Scientist: The target is an iron-sulfur cluster repair di-iron protein from Comamonadaceae, possibly just one domain of it: MNARLPTTQAETFVPGSDPAALIDHILERYHAVHRTQLPELIRMARRVEAVHREHPQVPAGLADVLDAMEQDLLVHMQKEEAILFPLLKAGGNPFVGQPISMMRAEHIEHGATLDRLAGLTNNATPPQGACNTWRALYAGIAQLSEDLAHHIHLENNVLFAQFEAPQVVAKSTPSHSPCCGSCGG

The starting design is a 67-residue minibinder: VNYLKKILAGYSKSELKEIAEEFEEYMEKMLKEDKLNKRSTKGKKKKIKKMEEFLKEFREVVKELLQ

This is the structural model for those sequences.
């Protein structure tokens, strides 16, 4: 989460921030980073599941969840990188809300997967006596979860919001923001 | 339904042609990426079908307005 707290900063990206600079930040800090995070986590999860399969707290199924997450996230990022982000850098168009809505829906699914990871790993809390690989795996999952939450926040609330019609206003307000009583509608 | 037609009717024919061509191209590319995804679940298939239906409706409205 971009801490509503003012100080990160990374770059204090706020609504109105230059979309091209924000997109470049997202690509470098999140899209590129996720591509290196997920293969390593999958490898470690498969090893932990194989080596510790008799352990009562083994995160059974974790590698398969991470693998599915990687496949979904790669397609998601490819659509943003190849299609949506170039459109936004060019200033958008009147119907850009449609692809944005698709990305927002996928972000909800990514969040659900993070919840599933938390369930499988007891909130990334390794069991007592866990080996170094198990501890590194859970630390990496915690880092991925934090990174992806911040990534989604920047896209949803800072980048995409700049290109959407005023959703609060559009639903009925044009005819309701009646002027002083006589604008005829 | 009527909202899409109302919005699109606000453009001149030359503007509509440009905007629709650009938008259809984006949506076709996004649909293509979704169809190439190795993970094909029932939920993903439903989303693809809904997007195809929307694009079909969009094209029909554009065709009508350009006639």
């Amino acid at each position: 989460m971009n801490a509503r707290l003012p100080t990160t900063q990374a770059e204090t990206f706020v609504p109105g921030s230059d979309p091209a600079a924000l997109i470049d930040h997202i690509l470098e800090r999140y899209h590129a980073v996720h591509r290196t995070q997920l293969p390593e986590l999958i490898r470690m999860a498969r090893r932990v599941e194989a080596v510790h399969r008799e352990h009562p707290q083994v995160p059974a199924g974790l590698a398969d969840v991470l693998d599915a997450m990687e496949q979904d996230l790669l397609v998601h990022m490819q659509k943003e990188e190849a299609i949506l982000f170039p459109l936004l850098k060019a200033g958008g168009n009147p119907f850009v809300g449609q692809p944005i809505s698709m990305m927002r829906a996928e972000h909800i699914e990514h969040g659900a997967t993070l919840d599933r990871l938390a369930g499988l790993t007891n909130n990334a809390t390794p069991p007592q006596g866990a080996c170094n690989t198990w501890r590194a795996l859970y630390a990496g999952i915690a880092q991925l979860s934090e990174d992806l939450a911040h990534h989604i926040h920047l896209e949803n609330n800072v980048l995409f919001a700049q290109f959407e019609a005023p959703q609060v206003v559009a639903k009925s307000t044009p005819s309701h923001s009646p002027c002083c009583g006589s604008c005829g509608g | 339904v009527n909202y899409l037609k109302k919005i699109l009717a606000g453009y001149s024919k030359s503007e509509l042609k440009e905007i629709a061509e650009e938008f259809e191209e984006y949506m076709e590319k996004m649909l293509k990426e979704d169809k190439l995804n190795k993970r094909s679940t029932k939920g993903k298939k439903k989303k693809i079908k809904k997007m195809e239906e929307f694009l079909k409706e969009f094209r029909e409205v554009v065709k009508e307005l350009l006639q």

Where does it sit?

Colleague: On a mostly helical surface. Binder helix 2 runs across target K79, I83, L87 and P99. At one end, binder side chains gather around the target loop containing N93, P94 and F95; at the other, binder R39 and K44 pair with target D72. All structures and effects on binding here are computed predictions, not measurements.

Scientist: The first trial is I19H, in helix 2. How does it rank against the starting design?

Colleague: Above it in predicted binding, so it becomes the best design so far. Isoleucine rests against target P94 and F95; histidine keeps that contact and also reaches N93. A flat, partly polar ring plausibly suits a loop that presents both rings and an amide.

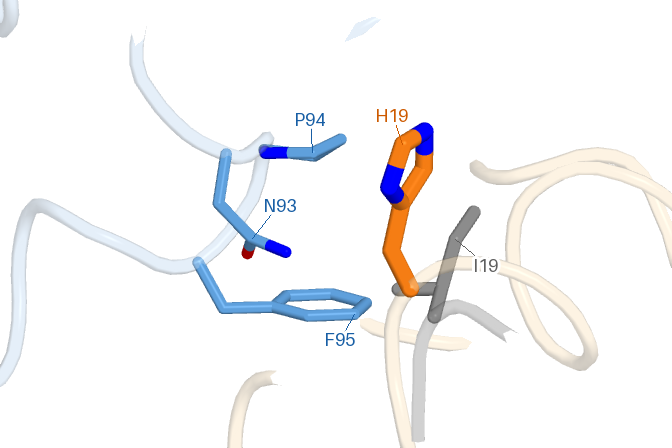
I19H beside target N93, P94 and F95, with the old side chain gray, the new one orange and target residues blue. Dashes in these pictures mark polar contacts in a single prediction; a bond that most other predictions lack is treated as absent in the text.

Scientist: What does E22S/E33R do to the bound state?

Colleague: It is predicted to destabilise it severely, leaving no reliable pose. Binder E22 hydrogen-bonds to target N93 and touches L87, while binder E33 lies against target K79. Serine may be too short, and arginine may repel the lysine, but this trial cannot separate the two.

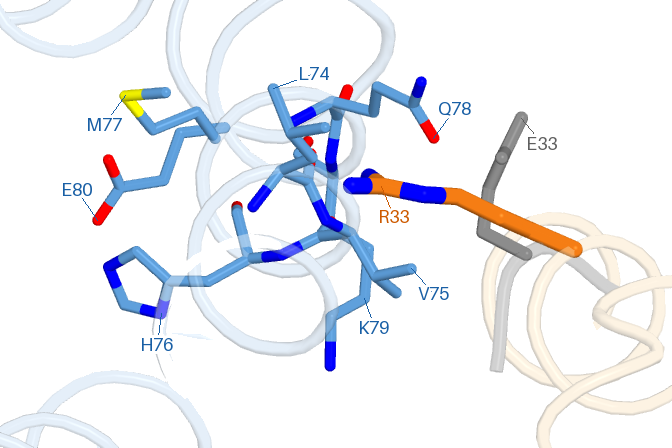
E33R near target Q78 and K79, with the variant laid onto the earlier pose.

Scientist: Which binds more strongly, D34N or the best design so far?

Colleague: The best design so far, by a wide predicted margin. Binder D34 forms a salt bridge with target K79, though it also sits near the negative E106. Asparagine keeps the shape but drops the charge, and the binder can no longer be placed with confidence. The bridge apparently outweighs the repulsion.

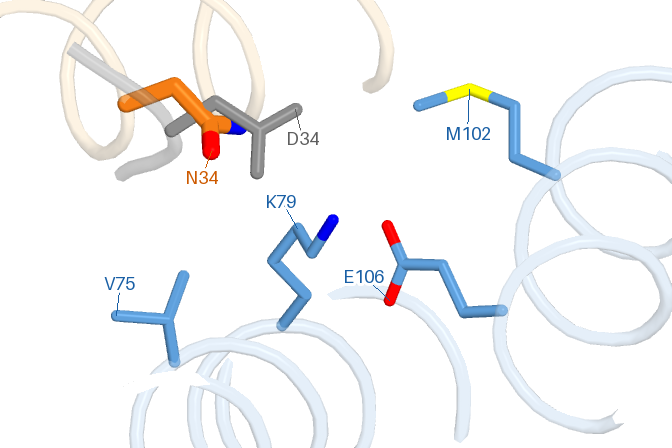
D34N near target K79 and E106, with the variant laid onto the earlier pose.

Scientist: Is F23W bad news for binding?

Colleague: Yes, the prediction is far worse, with no trustworthy bound arrangement. Binder F23, in helix 2, nestles against target F95 and Q98. Tryptophan is also aromatic, but its larger ring system may not fit there.

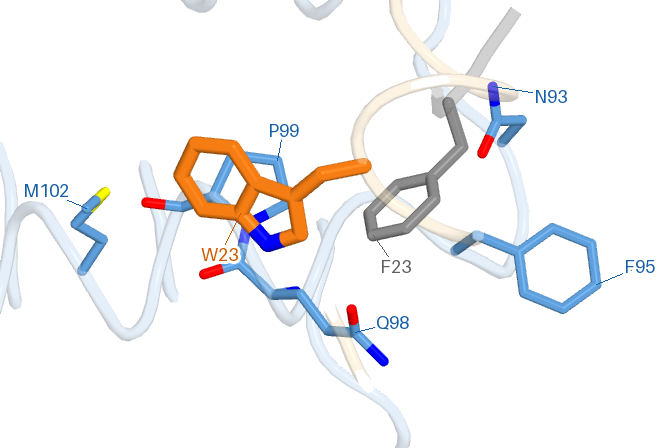
F23W among target N93, F95, Q98 and P99.

Scientist: Where does D34Y rank?

Colleague: Far below the best design so far in predicted binding, with the pose uncertain. Tyrosine adds bulk and, like asparagine, cannot form the salt bridge to target K79. The shared loss of charge is the simplest explanation for both.

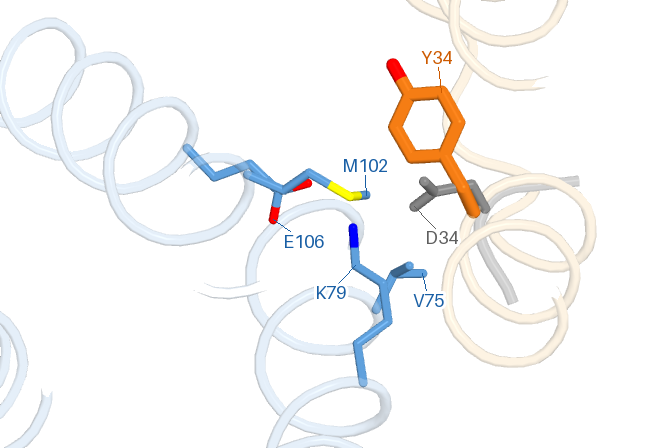
D34Y near target K79 and E106, with the variant laid onto the earlier pose.

Scientist: How does Y26L/K47Y affect the bound state?

Colleague: It is strongly destabilised in the prediction, and no clear pose emerges. In the I19H design, binder Y26 contacts target I83, L87 and P99 and hydrogen-bonds to N93 and the backbone of F95 and V96. Binder K47, in helix 3, pairs with target E109. Leucine lacks the hydroxyl and tyrosine lacks the charge, so neither substitution can be singled out.

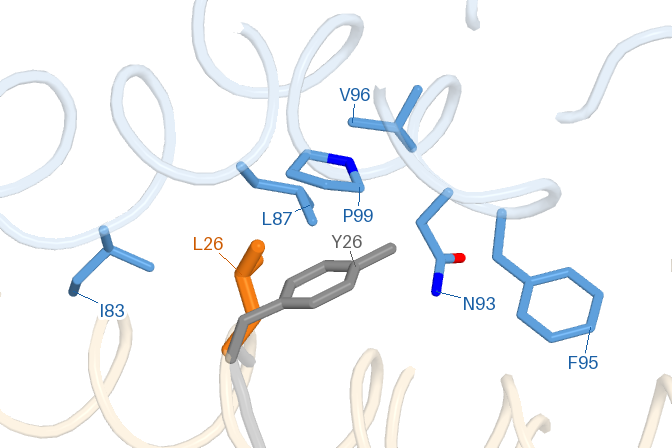
Y26L among target I83, L87, N93, F95, V96 and P99.

Scientist: Which is the stronger binder, E22D or the best design so far?

Colleague: The best design so far is predicted to be much stronger. Aspartate keeps the charge but is one carbon shorter, and it loses both the hydrogen bond to target N93 and the contact with L87. Binder M30 also slips off target M103. Reach seems to matter at position 22.

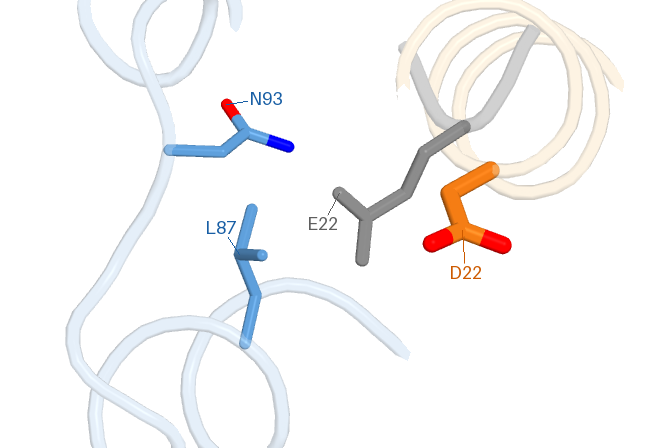
E22D beside target L87 and N93.

Scientist: Is E33L/K38P bad news?

Colleague: No, it is good news for predicted binding, and I19H/E33L/K38P becomes the best design so far. Glutamate 33 lies against target K79 without a salt bridge; leucine covers Q78 as well, perhaps by resting on the nonpolar stems of those side chains. In the binder loop after helix 2, lysine 38 only grazes target Q71, whereas proline settles against it and may stiffen the loop. Either or both could supply the gain.

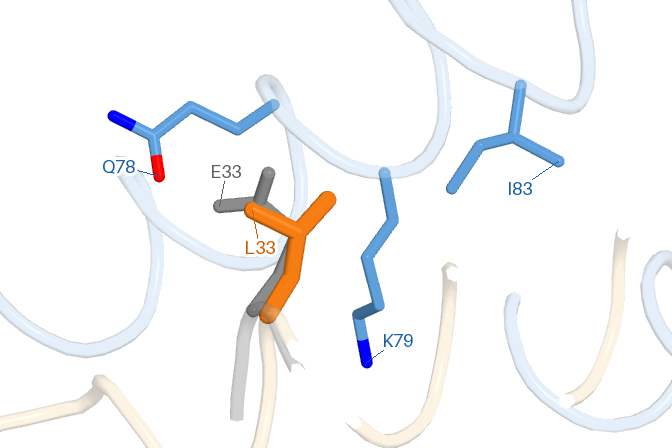
E33L beside target Q78, K79 and I83.

Scientist: How does K5R/K47R rank against that design?

Colleague: Below it in predicted binding. Binder position 5, in helix 1, has no lasting target contact with either residue. Binder K47 now pairs with target E106, close to the positive K79. Arginine bridges both E106 and E109, but binder M27 loses its contact with target Q98. More charge pairing does not guarantee a better fit.

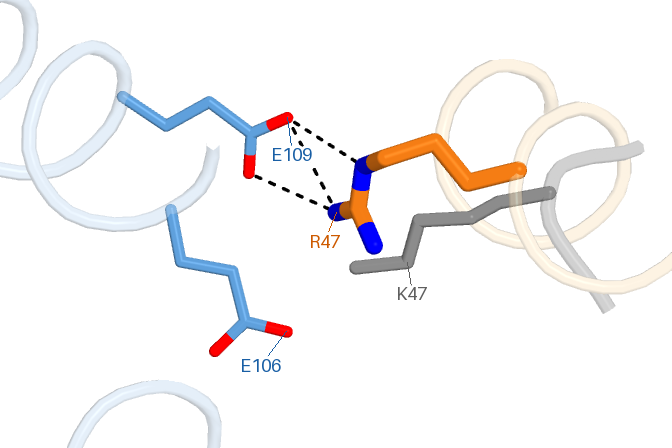
K47R beside target E106 and E109.

Scientist: What does K29R do to the bound state?

Colleague: Its predicted stability is essentially unaltered, so the substitution is not kept. Both side chains lie against target I83 from helix 2. Arginine adds a hydrogen bond to the backbone of target A82, and binder M30 picks up target L84, without any evident benefit.

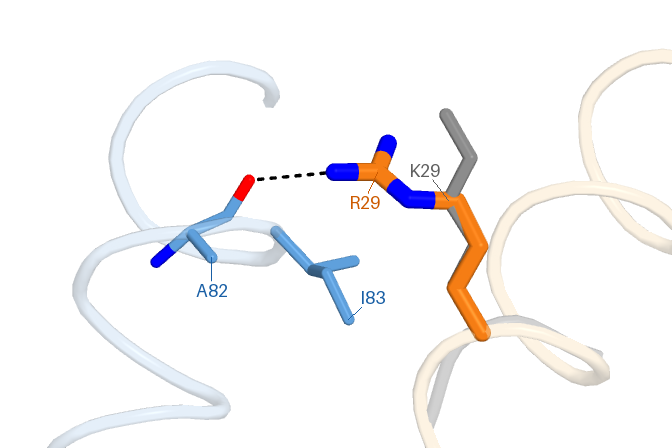
K29R beside target A82 and I83.

Scientist: Which binds more strongly, K50H or the best design so far?

Colleague: Neither; they look equivalent in the prediction, and lysine stays. It has no persistent target contact from helix 3, and histidine merely brushes target A170. The position appears peripheral.

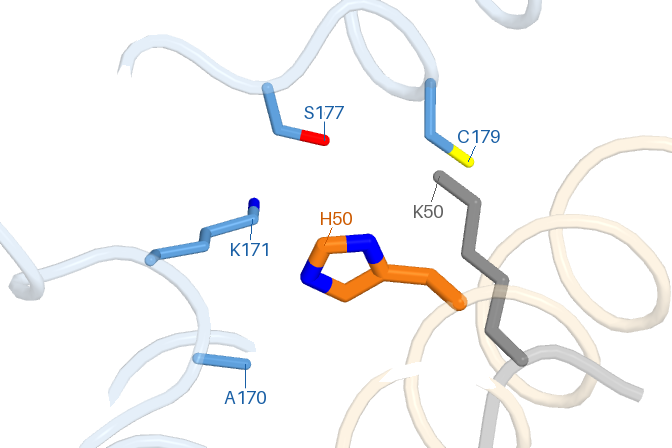
K50H near target A170, K171, S177 and C179.

Scientist: Is K47R on its own bad news?

Colleague: Yes, predicted binding is weaker. Arginine trades the salt bridge with target E106 for one with E109 and touches A105. The binder shifts, and its M27 again loses target Q98. This substitution alone could account for the K5R/K47R result, perhaps because arginine's reach toward E109 disturbs packing elsewhere.

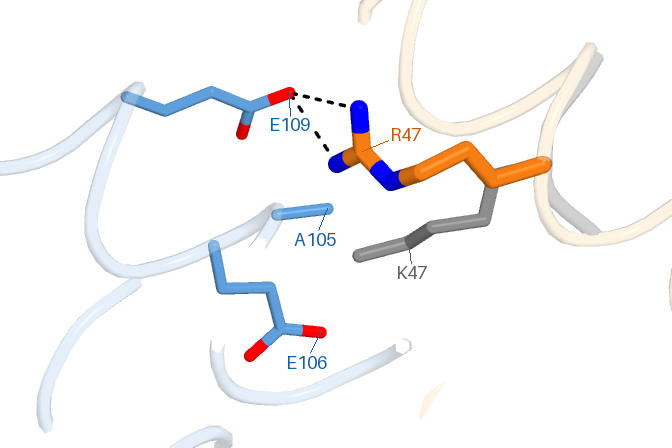
K47R near target A105, E106 and E109, with the old binder laid onto the new pose.

Scientist: Where does Y26V/K44R rank?

Colleague: About level with the best design so far in predicted binding, so it is not carried forward. Valine gives up tyrosine's hydrogen bonds but still meets target I83, L87 and P99. Arginine 44, in helix 3, preserves the salt bridge to target D72. Meanwhile, binder H19 gains a backbone hydrogen bond to target N93, and binder E22 gains contact with L87, which may compensate. The hydroxyl is dispensable in this combination, so its loss need not explain the Y26L/K47Y result.

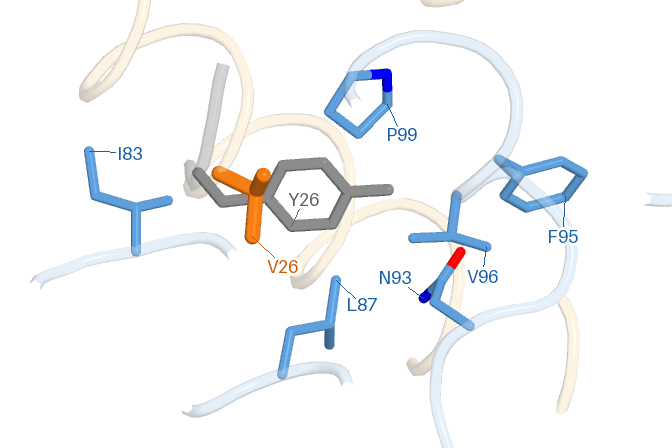
Y26V among target I83, L87, N93, F95, V96 and P99.

Scientist: What is the effect of F23G on the bound state?

Colleague: A large predicted destabilisation. Glycine removes the ring that meets target F95 and Q98, leaving only glancing contact with N93 and F95. The pose moves, binder Y11 loses target F95, and binder Y26 loses its hydrogen bonds to N93 and the F95 backbone. Phenylalanine seems to brace its neighbours, and glycine may also loosen the helix.

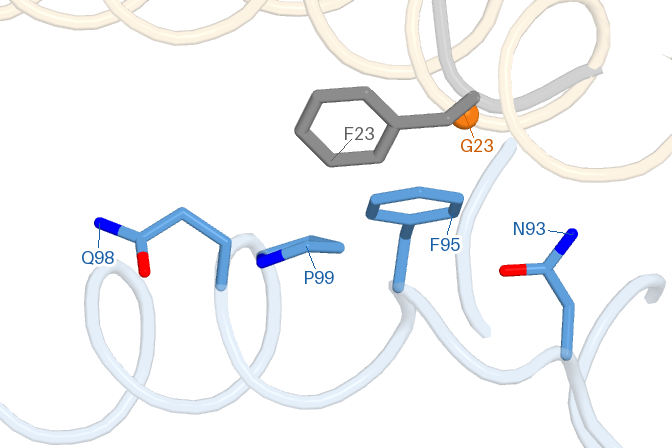
F23G near target N93, F95, Q98 and P99.

Scientist: Which is stronger, E22D/F23E or the best design so far?

Colleague: The best design so far, by a long way in the prediction. Aspartate 22 again misses target N93. Glutamate 23 touches target F95 but loses Q98 and puts a charge against an aromatic ring. The binder shifts, and its Y26 comes away from N93 and the F95 backbone. E22D was already damaging alone, so the share due to F23E is unclear.

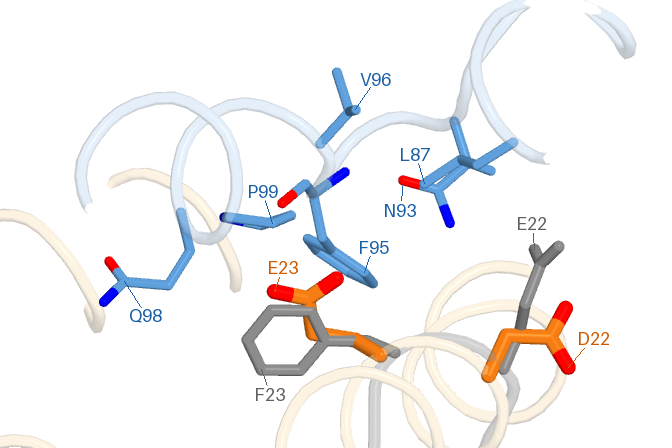
E22D/F23E near target L87, N93, F95 and Q98.

Scientist: Is M30I/F58Y bad news?

Colleague: Yes, predicted binding is far poorer, with no dependable pose. Binder M30 fits among target K79, I83 and P99, and binder F58, in helix 3, meets target F95. Branched isoleucine may fit less well than flexible methionine, or tyrosine's hydroxyl may be unwelcome; the pair does not tell us which.

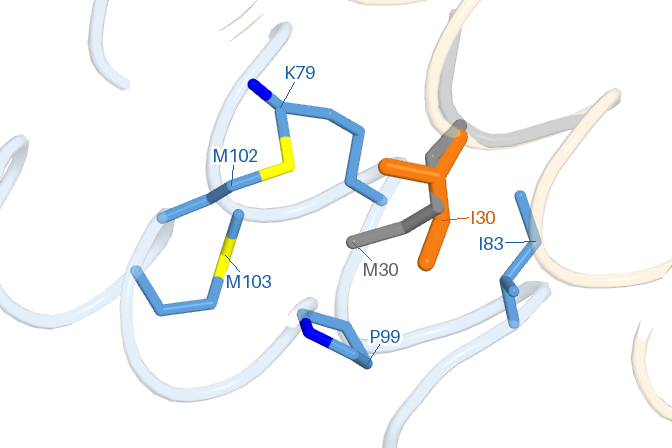
M30I among target K79, I83, P99, M102 and M103.

Scientist: How does Y3F/L33S rank?

Colleague: Far below the best design so far in predicted binding, and its placement is unresolved. Binder Y3, in helix 1, makes no consistent target contact, while binder L33 covers target Q78 and K79. Small, polar serine is the natural suspect, but an effect of Y3F on the binder's own fold cannot be excluded.

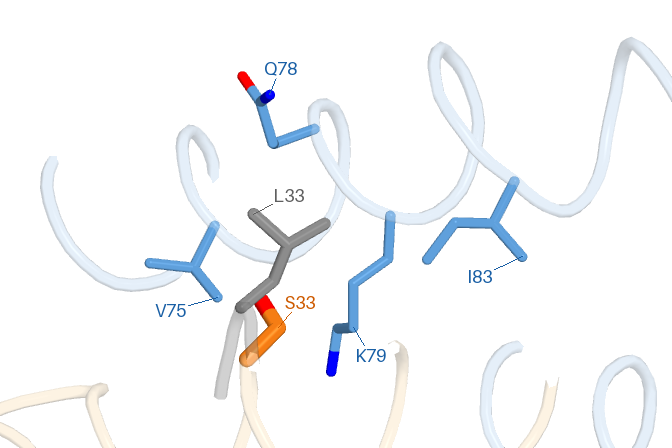
L33S near target V75, Q78, K79 and I83.

Scientist: Which design is best overall?

Colleague: I19H/E33L/K38P, predicted to bind far better than the starting design, with a confidently modelled interface: VNYLKKILAGYSKSELKEHAEEFEEYMEKMLKLDKLNPRSTKGKKKKIKKMEEFLKEFREVVKELLQ

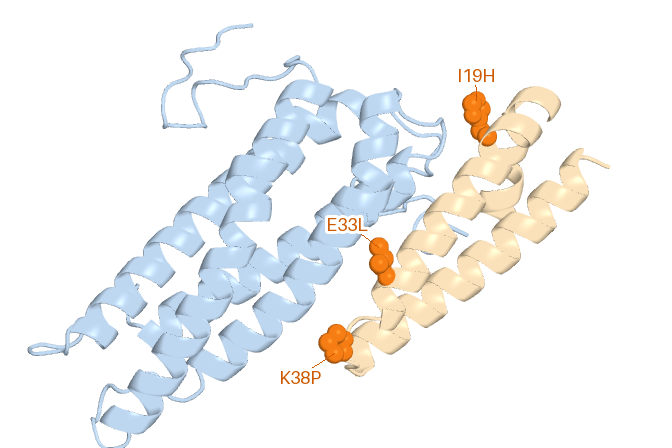
The final complex, with the target pale blue, the binder pale orange and the side chains that differ from the start as orange spheres.

Scientist: So what does this target want from a binder?

Colleague: The predictions favor a close fit around the target's N93 to F95 loop, with histidine at binder position 19, a glutamate long enough to reach N93 at 22, and phenylalanine at 23. Over target I83 and P99, they support nonpolar packing from M30 and from position 26, where tyrosine serves and valine is tolerated alongside K44R. Around target K79, they favor a negative charge at 34, and leucine at 33 together with proline at 38. Positive side chains at 39 and 44 pair with target D72, and lysine is preferred to arginine at 47, near target E106.

The changes to avoid are shortening 22, enlarging or removing the ring at 23, and neutralising 34. The substitutions tried at 29 and 50 add contacts without a predicted gain.